Side chains at a minibinder interface with a Veillonella YqgF/RNase H-like protein

The binder covers a proline-rich, largely hydrophobic loop and parts of the neighbouring helices on its target, a YqgF/RNase H-like domain-containing protein from Veillonella. All structures and binding changes here are computed predictions, not measurements.

Target sequence: MQEDTKLKHEVQNETLNATAAEPLLLAVDPGREKSGVAVMTAAAATLVFKDILPTAELTDGLKALLNKFKTVNELICGNGTNHKFVFHILETLAKTEGVPVSLAEEAHTTEAARKRYFEFHPPTGLKRLVPKGMLYPPVPVDDFTAWIIGEQYILGKKERG

The starting minibinder has 68 residues, with two helices joined by a loop: QSSKEIEELKKLVPEIIDLAIELTTEFTNAYRNGGYKPSKQEVKDFIQFIIGFLKIAREIQKEVERLQ

Here is the predicted structure of the unmutated complex.
């Protein structure tokens, strides 16, 4: 989508202009056909990049992301249904790139992604009259789900640490 | 009576109907393909909400016909 492309460029430019090599985290929302990916700051889960990739292209896509965002120091895979194939891809990359991989819980991430989608894509026109509980995203939100997975992982890690 | 005002009312009827169709399509897709599992009460509430929208469209259509 054109809006996702524009957001992606803006976020990438802001990251390239950052003054510090801030630690980043890469999270994946695994899927059979498509997978969400998100890169965020490890400290605050501030979004740097998100996209939805065909799962068949995930290995090459993740390699490109790790090459572009060299301060990624942890890979996170959601533990949803059918995550094993995607987790294996991440384990292989973890070995070759020297970056640890973890499984993370996906509890309530579908509902959170729906809500966050509308925070970033507020309804327009007549949809502004529709209560938020009656609105559903018109497009897949796997990229938002990946972001939330990483965010919840970061929050859970802070509580343990 | 402004002709522009009547034309704006005329445009609302199909827009509300199209919105009801769009909301129903998006709800159904979220249920089928998005992992969302609404309760029986949530489905009932959604149906009543859509019916309300269609009733509003019907009332606006009646008003446009009265003004013409």
């Amino acid at each position: 989508m054109q809006e996702d492309t524009k957001l992606k460029h803006e976020v990438q430019n802001e990251t390239l202009n950052a003054t510090a090599a801030e630690p980043l985290l890469l999270a994946v929302d695994p899927g059979r056909e498509k997978s969400g990916v998100a890169v965020m700051t490890a400290a605050a889960a501030t979004l740097v990049f998100k996209d939805i990739l065909p799962t068949a292209e995930l290995t090459d896509g993740l390699k490109a992301l790790l090459n572009k965002f060299k301060t990624v120091n942890e890979l996170i895979c959601g533990n949803g249904t059918n995550h094993k194939f995607v987790f294996h891809i991440l384990e292989t990359l973890a070995k070759t790139e020297g970056v640890p991989v973890s499984l993370a819980e996906e509890a309530h991430t579908t509902e959170a992604a729906r809500k966050r989608y509308f925070e970033f894509h507020p309804p327009t026109g007549l949809k502004r009259l529709v209560p938020k509980g009656m609105l559903y995203p018109p497009v897949p939100v796997d990229d938002f789900t990946a972001w939330i997975i990483g965010e919840q992982y970061i929050l859970g890690k802070k509580e343990r640490g | 009576q402004s002709s522009k005002e009547i034309e704006e009312l005329k445009k609302l009827v199909p827009e509300i109907i199209d919105l009801a169709i769009e909301l129903t399509t998006e709800f159904t897709n979220a249920y089928r393909n998005g992992g969302y599992k609404p309760s029986k009460q949530e489905v009932k509430d959604f149906i009543q909400f859509i019916i309300g929208f269609l009733k509003i469209a019907r009332e606006i259509q009646k008003e446009v016909e009265r003004l013409q």

Each step makes one mutation in the current lead, the best design so far, and is compared with it.

Problem. What does E26V, in the binder's first helix, do to predicted binding?

Solution. It causes a large predicted loss. Glu26 forms a salt bridge with target Lys127 and rests against target Pro138. Valine touches target Tyr136 and Pro138 but cannot pair with a charge, and binder Glu22 also loses its packing against Lys127. The new nonpolar contact apparently cannot make up for the lost polar one.

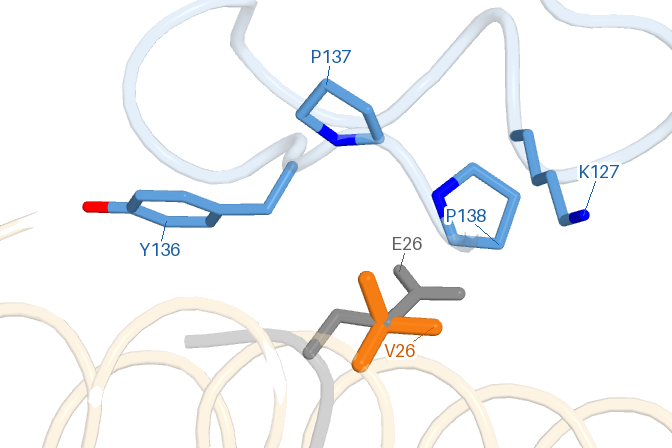
E26V with target Lys127 and Tyr136 to Pro138, showing the old side chain in gray, the new in orange and target residues in blue. The close-ups each come from a single predicted structure, whose polar contacts are dashed; the discussion ignores those that don't recur across predictions.

Problem. How does Y36Q, in the binder's loop, fare?

Solution. Predicted binding is essentially unchanged, so Tyr36 stays. Tyrosine packs against target Tyr136 and hydrogen-bonds to it, whereas glutamine only grazes target Thr110. Those tyrosine contacts seem dispensable.

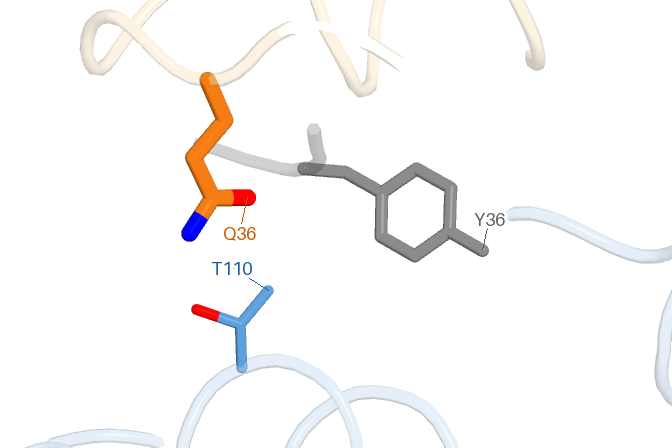
Y36Q near target Thr110, with the old binder laid onto the new pose.

Problem. Does L23I, in the first helix, alter the ranking?

Solution. It ranks about the same and is not kept. Leucine and isoleucine, hydrophobic and equal in size, both lie against target Val130, which appears to accept either branching pattern.

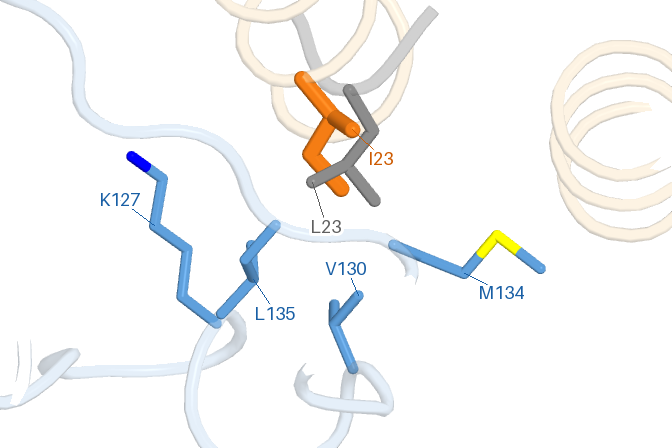
L23I with target Lys127, Val130, Met134 and Leu135.

Problem. What follows from E26N in the first helix?

Solution. The design is predicted to bind better and becomes the current lead. Asn26 gives up the salt bridge to target Lys127, but hydrogen-bonds to the backbone of target Tyr136 and fits against Tyr136, Pro137 and Pro138. A short amide plausibly suits this loop, where backbone groups are available as partners.

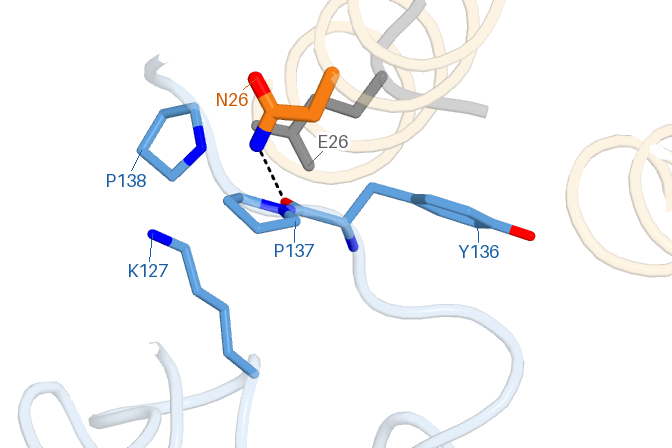
E26N with target Lys127, Tyr136, Pro137 and Pro138.

Problem. How does I60L, in the second helix, compare?

Solution. It ranks level with the current lead, which keeps Ile60. Neither side chain makes lasting contact with the target.

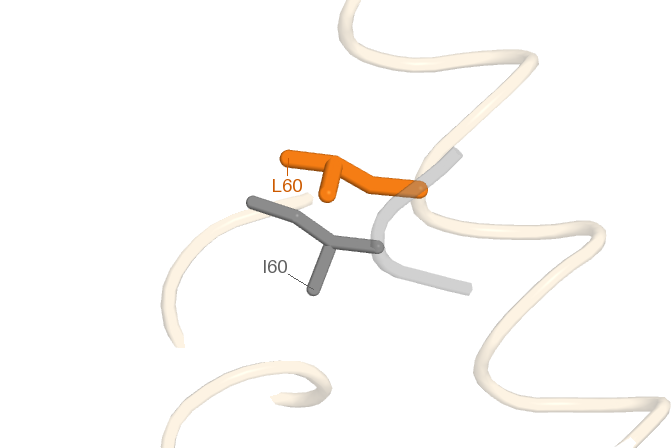
I60L, with no target residue close enough to draw.

Problem. What is the effect of L23Y in the first helix?

Solution. Predicted binding is sharply reduced. Leu23 sits against target Val130, but the tyrosine variant cannot be placed reliably, so its contacts are unknown. Since isoleucine is tolerated, the larger, more polar ring may simply not fit.

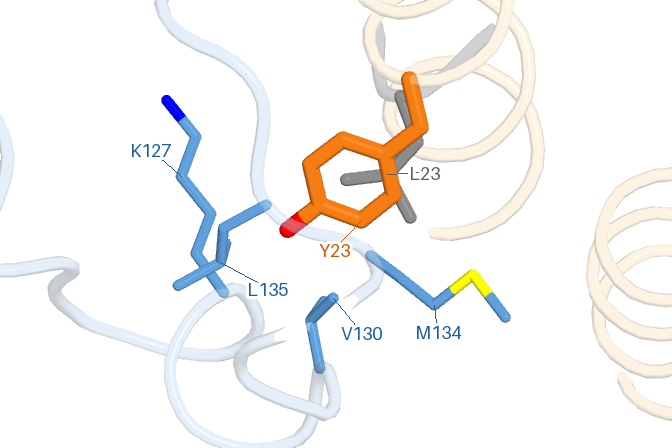
L23Y with target Lys127, Val130, Met134 and Leu135.

Problem. Where does G34Q, in the binder's loop, rank?

Solution. It comes out about even, and Gly34 remains. Glycine just brushes target Thr110, while glutamine reaches target Pro140. An added contact need not bring a predicted gain.

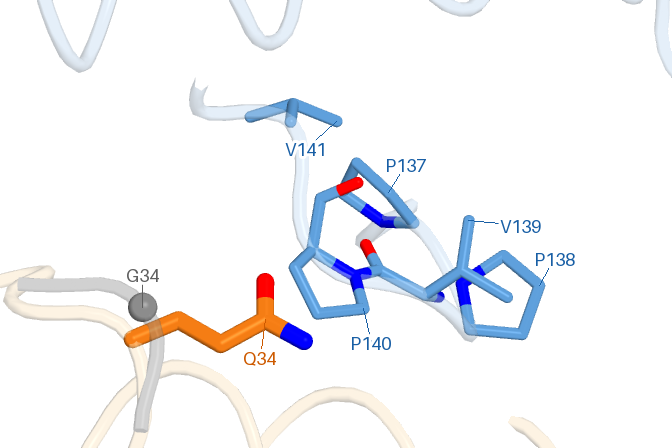
G34Q beside target Pro137 to Val141.

Problem. What happens with F49M in the second helix?

Solution. Predicted binding holds steady, and Phe49 is retained. Its ring covers target Val130, Pro131 and Met134, while methionine keeps only Val130 and Met134. Meanwhile binder Phe53 settles against Val130 and binder Phe46 loses Met134. This hydrophobic patch seems able to repack at little cost.

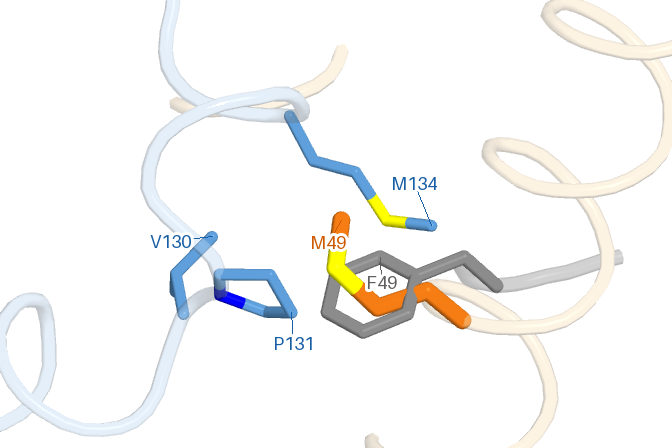
F49M with target Val130, Pro131 and Met134.

Problem. How does I16V, in the first helix, affect the prediction?

Solution. There is no appreciable change, so Ile16 stays. The shorter valine loses a glancing contact with target Leu126, which probably contributes little.

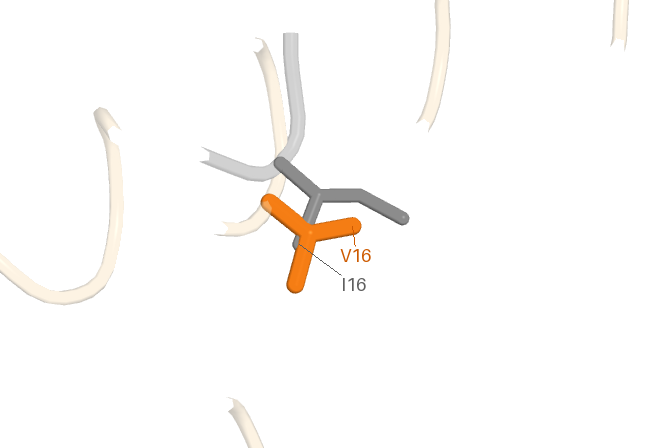
I16V, with no target residue within drawing range.

Problem. What comes of R32K, late in the first helix?

Solution. The ranking hardly moves, and the current lead stands. Both side chains are positively charged, and neither engages the target consistently.

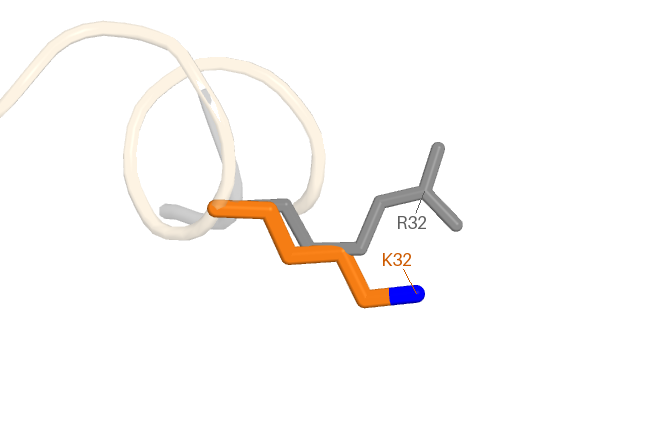
R32K, with no target residue near enough to show.

Problem. How does the design respond to E22A in the first helix?

Solution. It is predicted to bind worse. Glu22 forms a salt bridge with target Lys127, while alanine has no stable target contact. Binder Phe53 gains packing against target Val130, but this apparently does not replace the charge pair.

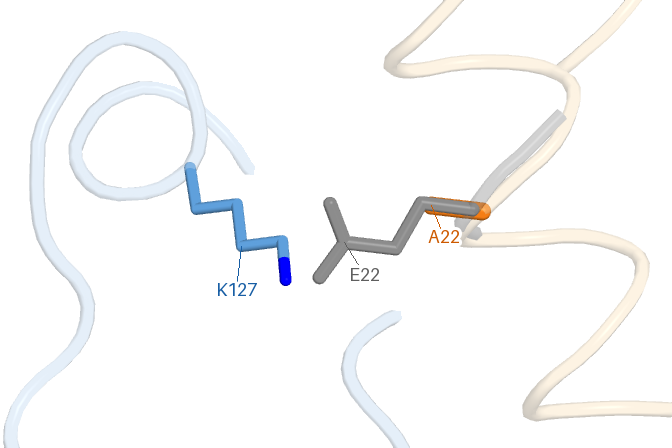
E22A with target Lys127.

Problem. What does N33S, at the end of the first helix, do?

Solution. Predicted binding is about the same, and Asn33 stays. At this step the asparagine only skims target Lys34, so serine, which makes no persistent contact, has little to lose.

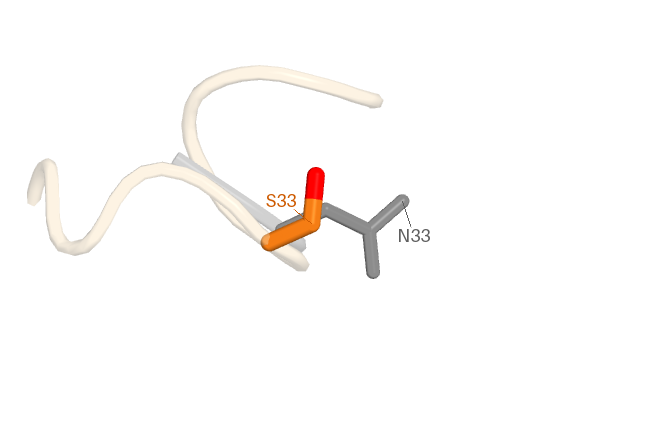
N33S, with no target residue close enough to draw.

Problem. How does N26M, in the first helix, fare?

Solution. It ranks far worse. Methionine leans on target Lys127, giving up the backbone hydrogen bond to target Tyr136 and the packing along Tyr136 to Pro138. Binder Phe46 also loses target Met134. Taken with valine, this suggests that position 26 needs a polar interaction, which glutamate and asparagine supply in different ways.

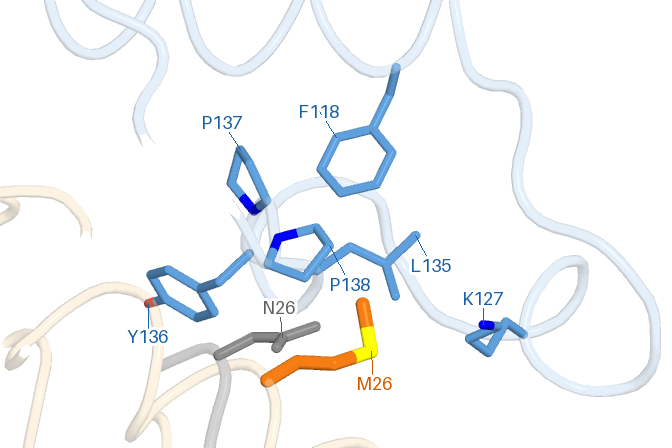
N26M with target Phe118, Lys127 and Leu135 to Pro138.

Problem. What is the outcome of F53M in the second helix?

Solution. It brings a predicted gain, and Met53 joins Asn26 in the current lead. Phe53 has only marginal contact with target Val130, and methionine has no lasting target contact, so the contacts do not explain the result.

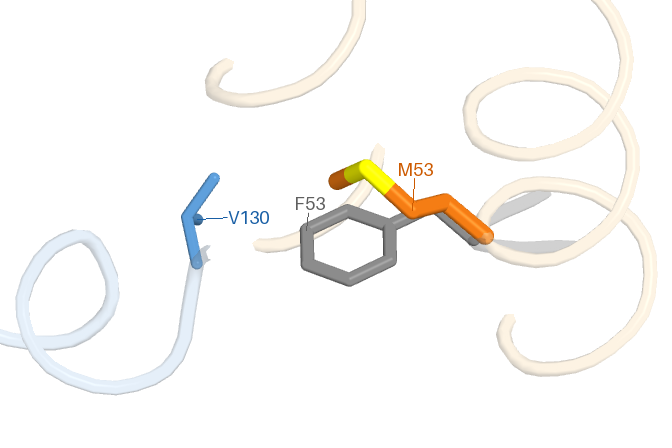
F53M with target Val130.

Problem. With Met53 now in the same helix, how does I60L rank?

Solution. It is again neutral and is not carried forward. Position 60 still has no consistent contact with the target, whichever side chain it bears.

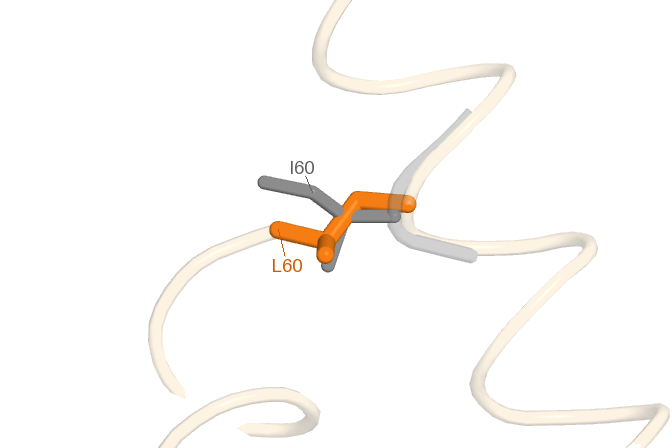
I60L, with no target residue near enough to show.

Problem. What does Y31D, in the first helix, do to the prediction?

Solution. Predicted binding is improved, and Asp31 enters the current lead. Neither tyrosine nor aspartate holds a target contact here. Binder Asn33, however, now hydrogen-bonds to the backbone of target Pro137 and packs against target Val139 and Pro140. The benefit may be indirect, with the helix end settling more closely against the target loop.

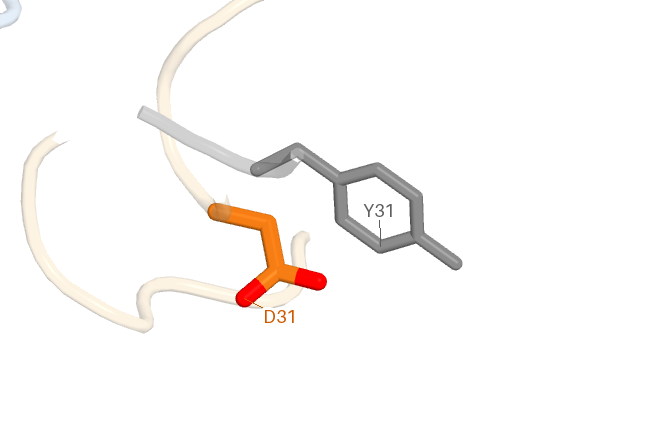
Y31D, with no target residue within drawing range.

The best design overall carries E26N, Y31D and F53M. It ranks far better than the start, and its interface is predicted with confidence.

Final sequence: QSSKEIEELKKLVPEIIDLAIELTTNFTNADRNGGYKPSKQEVKDFIQFIIGMLKIAREIQKEVERLQ

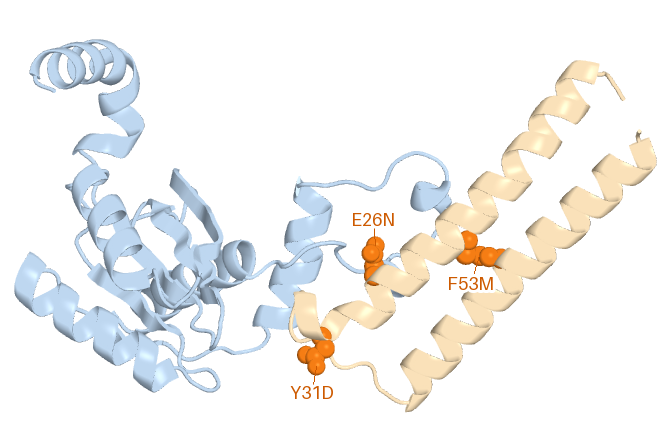
The whole final complex, with the target in pale blue, the binder in pale orange and the side chains changed by E26N, Y31D and F53M as orange spheres.

The predictions favor a binder that combines hydrophobic cover with a few well-placed polar groups. Binder position 26 does best with asparagine, bonded to the backbone of target Tyr136, and position 22 with glutamate, paired with target Lys127. Position 23 suits leucine or isoleucine against target Val130. Asp31 and Met53 are favored without steady contacts of their own, and Asp31 comes with a closer fit of binder Asn33, which in the final model runs along target Pro137, Val139, Pro140 and Val141.

Around these, the modelled interface is mostly nonpolar. Binder Leu12 and Leu19 meet target Leu126, binder Phe27, Ala30 and Tyr36 meet target Tyr136, and binder Phe46 and Phe49 meet target Met134. Of this group only positions 36 and 49 are varied, and they tolerate glutamine and methionine respectively. The predictions argue against hydrophobic valine or methionine at 26, a bulky tyrosine at 23, and trimming the acid at 22 to alanine.